# Fitting a nanobody to an acid-edged hydrophobic patch on a peroxiredoxin

The site on this bacterial thioredoxin-dependent peroxiredoxin poses a mixed chemical problem. Nonpolar side chains from a helix and neighbouring strands lie among acidic residues, so a binder has to cover a greasy surface without stranding the charges around it.

Target sequence: MLKPGDPAPDFELPNADFEVTRLADFTGEKNLVLYFYPKDDTPGCTIEALEFSDLLDEFEKLDTDIVGVSRDNCLSHGNFRDKHGLTIRLVSDIDGTLCEDYFVWREKEAHGEKRMGILRSTFIIDKAGKIAHAIYDVKPK

Starting nanobody: QVQLVESGGGLVQPGRSLRLSCAASGYQFTILLMAWYRQAPGKQRELVASILLVEWISYADSVKGRFTISRDNGKNTVYLQMNSLKPEDTAVYYCNVNRTTYWGQGTQVTVSS

Every structure here was computed, and each verdict on binding came from assessing those models rather than from an experiment. Numbering is sequential along each chain and follows no antibody scheme. All changes were in the nanobody, each step starting from the best design so far, called the working design.

## 1. L53->F

The nanobody's L53, in CDR2, lay against target F59 and I124. With phenylalanine there, the design was a much poorer predicted binder. No reliable pose emerged, but the likely explanation is that a rigid ring did not fit the space leucine occupied.

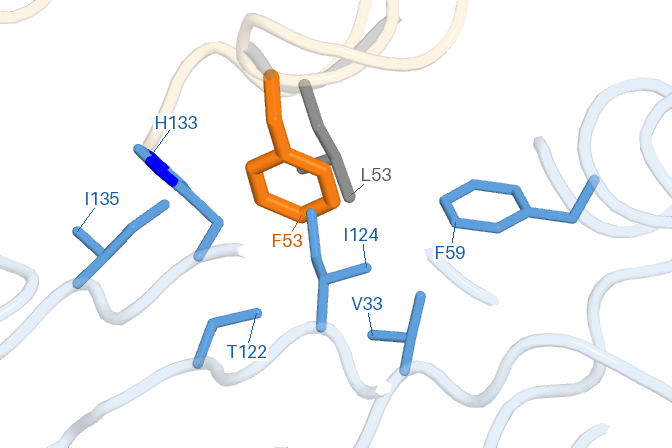
L53->F near target F59 and I124, with the old side chain gray, the new one orange and target residues blue. Only one of the repeated predictions is pictured each time, with dashes for its possible hydrogen bonds; the text counts only contacts that most of the models share.

## 2. T30->F

T30, in CDR1, touched target V138 and made a backbone hydrogen bond to target E51. Phenylalanine gave a better predicted binder, which became the working design.

F30 kept both contacts and extended to target I47, E48, R120, K139 and P140. The nanobody's F29 left target I47 but gained a backbone hydrogen bond to target K141. The ring probably filled a space between helix and loop that threonine was too small to cover, resting partly on the nonpolar stems of charged residues.

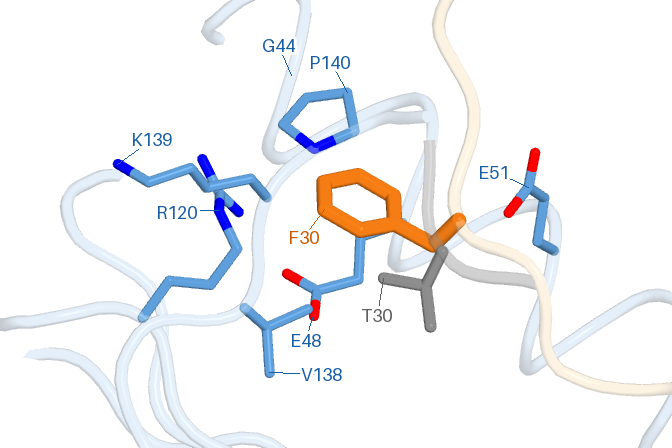
T30->F among target E48, E51, R120, V138 and P140.

## 3. V54->E and W56->L

In CDR2, V54 touched target H133 and I135, while W56 spread over target N31, V33, F59, L62, T64 and I124. The pair made a better predicted binder and was carried forward.

E54 kept valine's contacts and added a hydrogen bond to target H133, as neighbouring E55 lost its own. L56 covered only target F59 and I124, but the nanobody's L53 now reached target F52 and T122 and made a backbone hydrogen bond to H133. A smaller neighbour may have let L53 settle deeper, although neither change was tested alone.

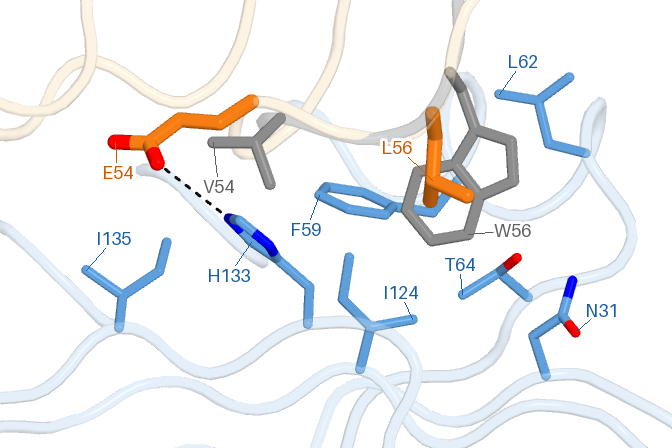
V54->E and W56->L with target F59, I124, H133 and I135.

## 4. F29->N and L52->V

F29, in CDR1, held target K141 through its backbone, and L52, in CDR2, rested on target E58 and F59. The resulting design was a far poorer predicted binder.

N29 retained the backbone bond, while V52 touched target F59 and L62 instead of E58. The nanobody's F30 also stopped packing against target E51, and L53 lost target F52 and its bond to H133. Both loops seemed less well seated, but the blame cannot be divided.

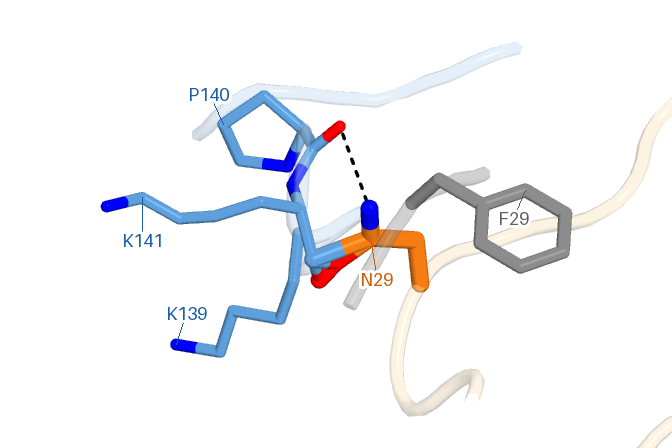
F29->N beside target K139, P140 and K141, with the old binder laid onto the new pose.

## 5. G26->R and L56->D

G26, in CDR1, only grazed target K141, whereas L56 sat against target F59 and I124. Together the changes produced a much poorer predicted binder, with no dependable pose. Aspartate would be costly to bury on that nonpolar surface, but arginine near a lysine, replacing a flexible glycine, could also have hurt.

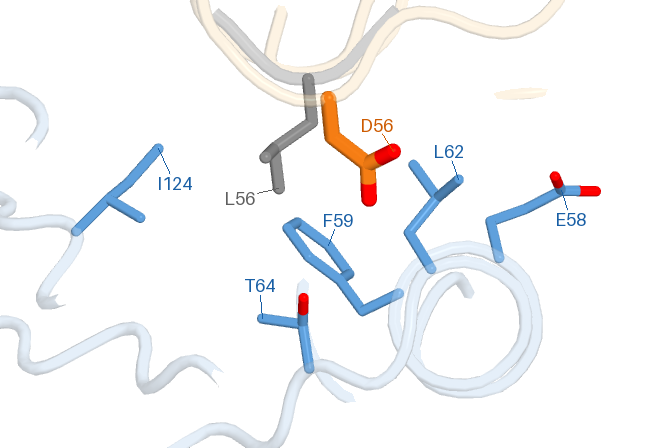
L56->D near target F59, L62 and I124, with the variant laid onto the earlier design's pose.

## 6. F30->H and I57->V

F30 bridged the target's helix at I47, E48 and E51 and its loop at V138 to P140. I57, in CDR2, had no consistent partner. This variant was a poorer predicted binder.

H30 touched only target V138, and the backbone bond from F29 to target K141 disappeared. V57 remained clear of the target. The smaller, more polar ring is the likelier cause, though it was not isolated.

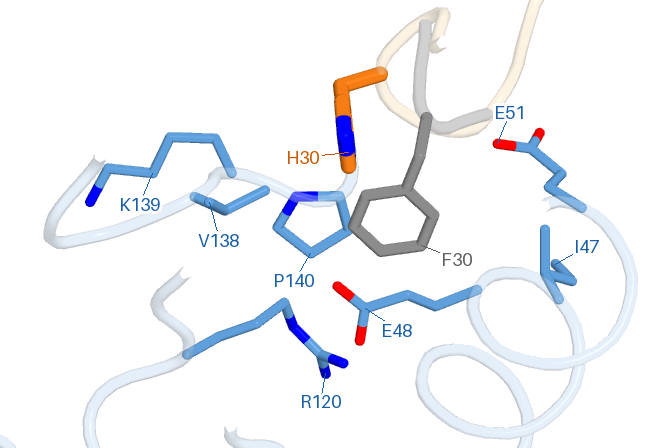
F30->H among target I47, E48, E51, V138 and P140.

## 7. I57->T

I57 made no lasting contact with the target. Threonine left the design about as good a predicted binder as before, and isoleucine stayed.

T57 found no partner either, which probably explains the tolerance. The backbone bond from L53 to target H133 also vanished, so its loss alone need not signal trouble.

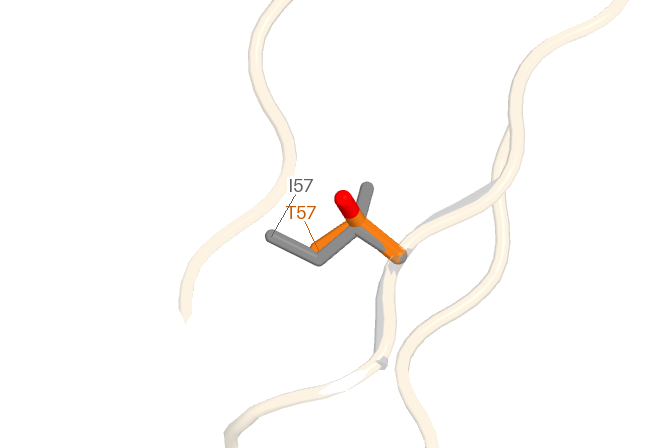
I57->T, with no target residue close enough to be drawn.

## 8. L52->E and R99->Y

L52 touched target E58 and F59. R99, in CDR3, formed salt bridges with target D57 and E58, hydrogen-bonded to the backbone of target D54 and lay along target L55. A far poorer predicted binder resulted, and it could not be placed with confidence. The pair removed a positive charge and added a negative one beside an acidic helix, so either change could have contributed.

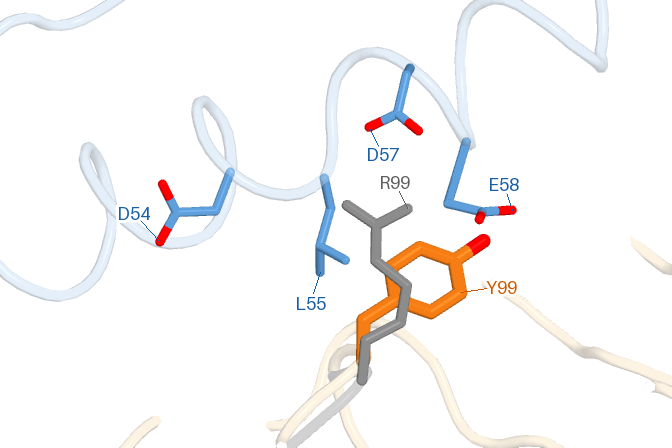
R99->Y near target D54, L55, D57 and E58, with the variant laid onto the earlier design's pose.

## 9. F29->R

F29's steady contact was its backbone bond to target K141. Arginine made the design a poorer predicted binder.

R29 kept that bond, touched target I47 and formed a salt bridge with target E51, which also gained a hydrogen bond from the nanobody's Y27. However, F30 lost both its packing and its backbone bond to E51. The new salt bridge may have come at the expense of a better arrangement.

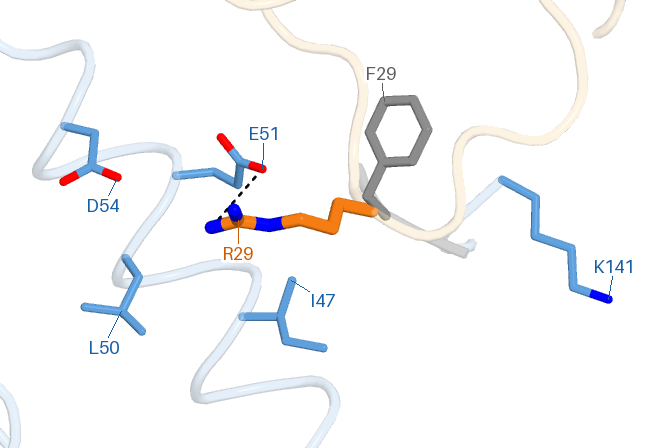
F29->R with target I47, E51 and K141.

## 10. F30->Y

F30 lay between the target's I47 to E51 stretch and R120, V138, K139 and P140. Adding a hydroxyl was enough to give a poorer predicted binder.

Like histidine, Y30 retained only target V138, and F29 again lost its bond to target K141. In this pose the space apparently had no comfortable place for a polar tip.

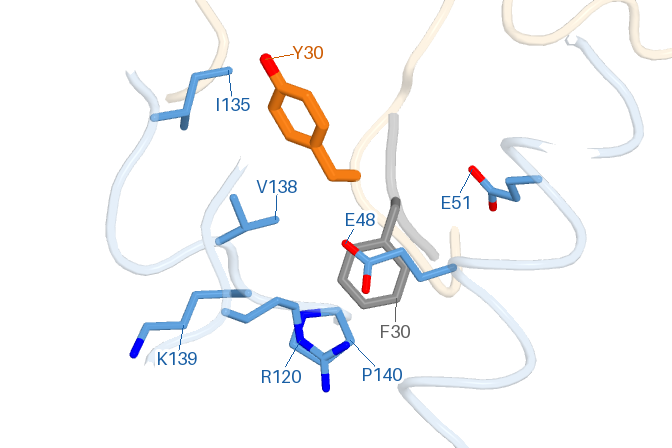
F30->Y near target E48, E51, R120, V138 and P140.

## 11. F30->G and R99->Y

These changes replaced CDR1's ring beside target V138 and P140 and CDR3's salt bridges to target D57 and E58. The variant was a much poorer predicted binder.

The nanobody adopted a different pose, with G30 just brushing target L62, and Y99 touching target N31 and I124 and hydrogen-bonding to T64. With both anchors gone, too little seemed to remain to hold the original orientation.

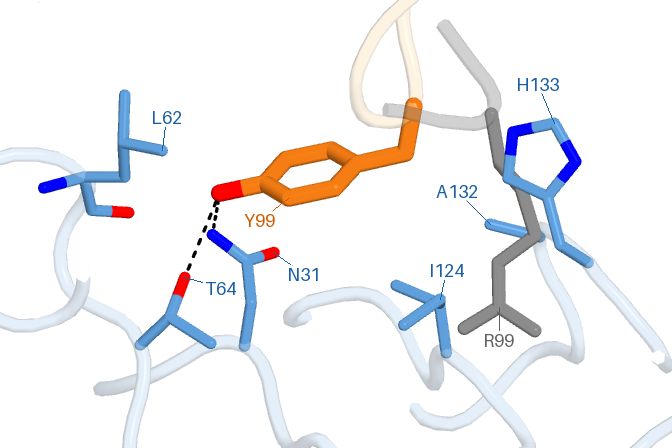
R99->Y near target N31, T64 and I124, with the old binder laid onto the new pose.

## 12. F30->Y and E55->V

F30 spanned the target's helix and loop, and E55, in CDR2, lay against target I124 and H133. The combination was a poorer predicted binder than the working design.

Y30 once more touched only target V138, and V55 kept only target H133. Because the result resembled step 10, tyrosine could account for it, leaving valine's effect unclear.

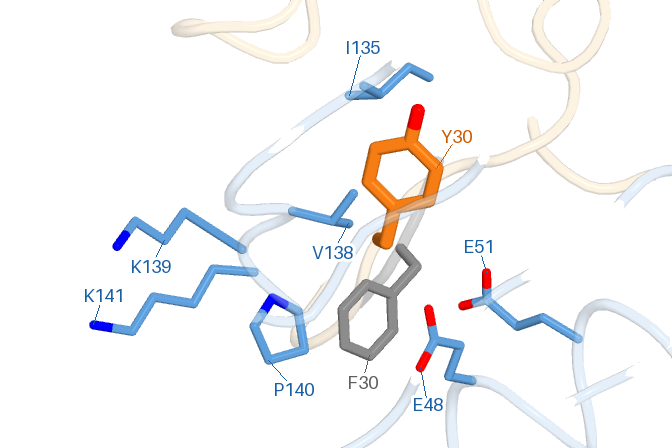
F30->Y beside target E48, E51, V138 and P140.

## 13. Y27->V and F30->Y

Y27, in CDR1, lightly touched target K141, near F30's seat against target E51 and P140. This pairing yielded a far poorer predicted binder.

The pose shifted, and V27 had no steady contact. Y30 now hydrogen-bonded to target E48 and T122 and touched target F52, I135 and V138, while the nanobody's L32 lost target E51 and F52. The hydroxyl found partners, but seemingly at the cost of the surrounding fit. As the drop exceeded that for tyrosine alone, Y27 may help support the loop.

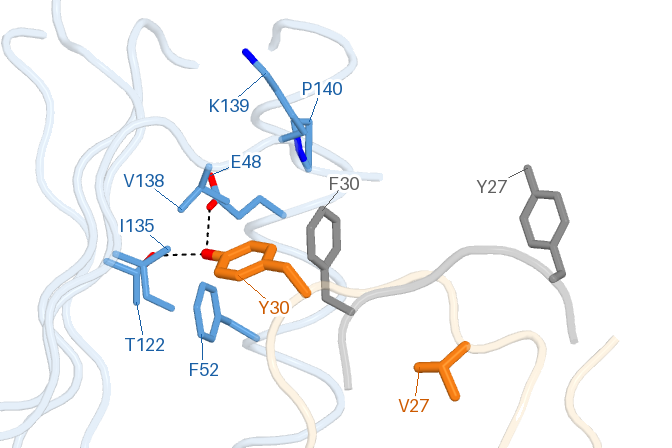
F30->Y and Y27->V with target E48, F52, T122 and V138, with the old binder laid onto the new pose.

## 14. L56->F

L56 rested on target F59 and I124. With phenylalanine, the design became a much poorer predicted binder.

F56 kept target I124 but traded F59 for L62, and the nanobody's E54 lost target I135. These small shifts do not fully explain so large a drop. An aromatic ring may crowd CDR2, which would also fit the gain in step 3, when tryptophan was removed.

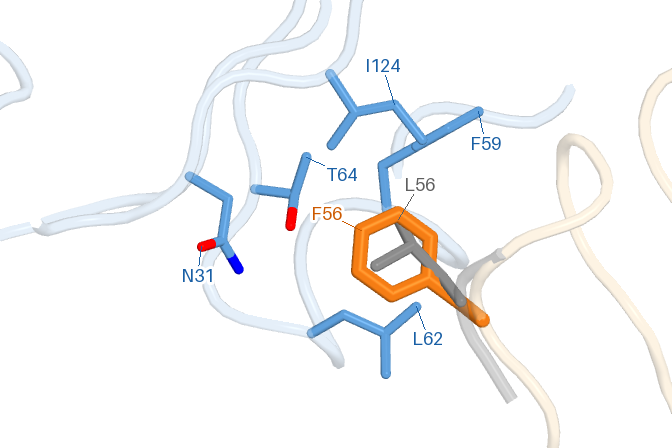
L56->F near target F59, L62 and I124.

## 15. R99->Y

R99 paired with target D57 and E58 and bonded to the backbone of target D54. On its own, this change gave a far poorer predicted binder with no credible pose. Tyrosine cannot replace arginine's charge, the likely key on this acidic helix, and this change alone could explain steps 8 and 11.

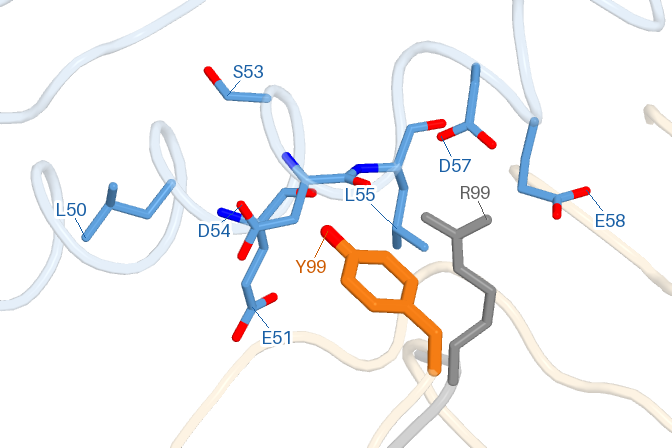
R99->Y beside target D54, L55, D57 and E58, with the variant laid onto the earlier design's pose.

## 16. L33->M

L33, in CDR1, lay against target L55 and E58. Methionine made a better predicted binder, and this became the working design.

M33 touched the same residues, while the nanobody's Y27 settled against target K141. The contacts do not clearly explain the gain, though a flexible, unbranched chain may follow the helix surface more closely.

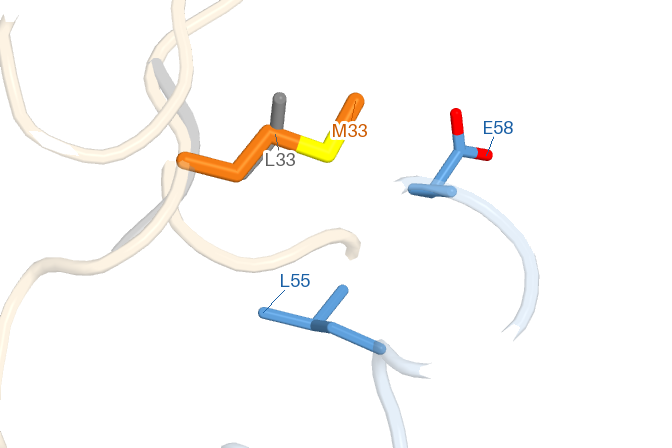
L33->M against target L55 and E58.

## 17. L53->N and I57->V

L53 was surrounded by target V33, F52, F59, T122 and I124, whereas I57 only skimmed target L62. The design came out a much poorer predicted binder, without a trustworthy pose. Since position 57 had tolerated threonine, asparagine is the stronger suspect: it matches leucine roughly in size but would bury a polar amide in a nonpolar pocket.

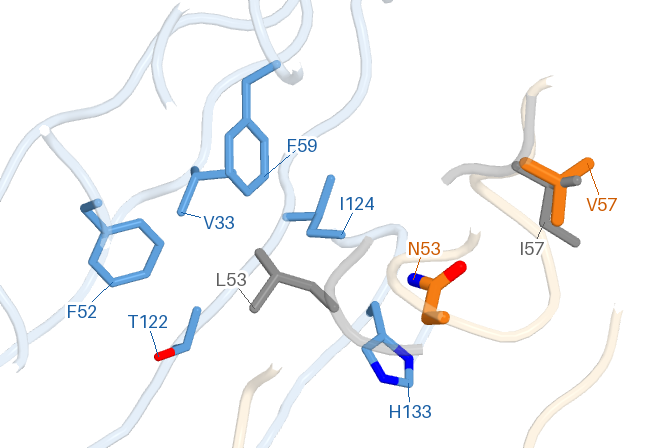
L53->N and I57->V near target V33, F52, F59 and I124, with the variant laid onto the earlier design's pose.

## What the predictions favor at this site

The best design was that of step 16, carrying T30->F, L33->M, V54->E and W56->L. It was a far better predicted binder than the starting nanobody, with a confidently modelled interface.

Final nanobody: QVQLVESGGGLVQPGRSLRLSCAASGYQFFILMMAWYRQAPGKQRELVASILLEELISYADSVKGRFTISRDNGKNTVYLQMNSLKPEDTAVYYCNVNRTTYWGQGTQVTVSS

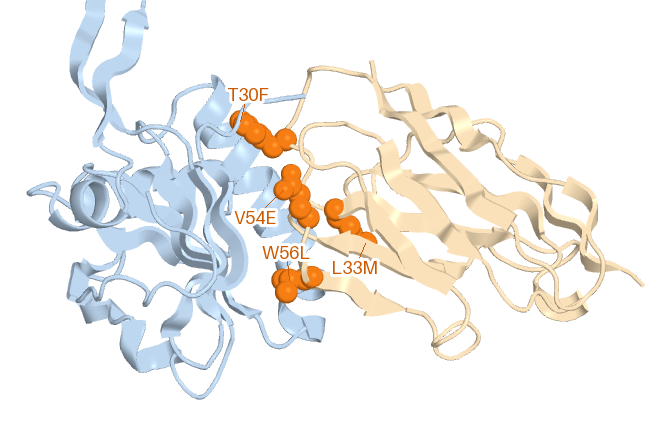
The final complex, with the target pale blue, the nanobody pale orange and side chains that differ from the start as orange spheres.

The predictions favor a nonpolar ring at nanobody position 30, between the target's helix and its V138 to P140 loop, and arginine at 99, facing target D57 and E58. They favor leucine at 53 and 56 on the patch around target F59 and I124. Methionine at 33 and leucines at 32 and 52 cover the helix, while F29 and Y27 are best retained near target K141. Glutamate at 54 suits target H133, though its separate benefit is unknown, and position 57 appears permissive.

The models argue against polar rings at 30, phenylalanine at 53 or 56, loss of the charge at 99 and, less certainly, polar groups on the hydrophobic patch. They also warn against adding a salt bridge or hydrogen bond that unseats the packing beside it.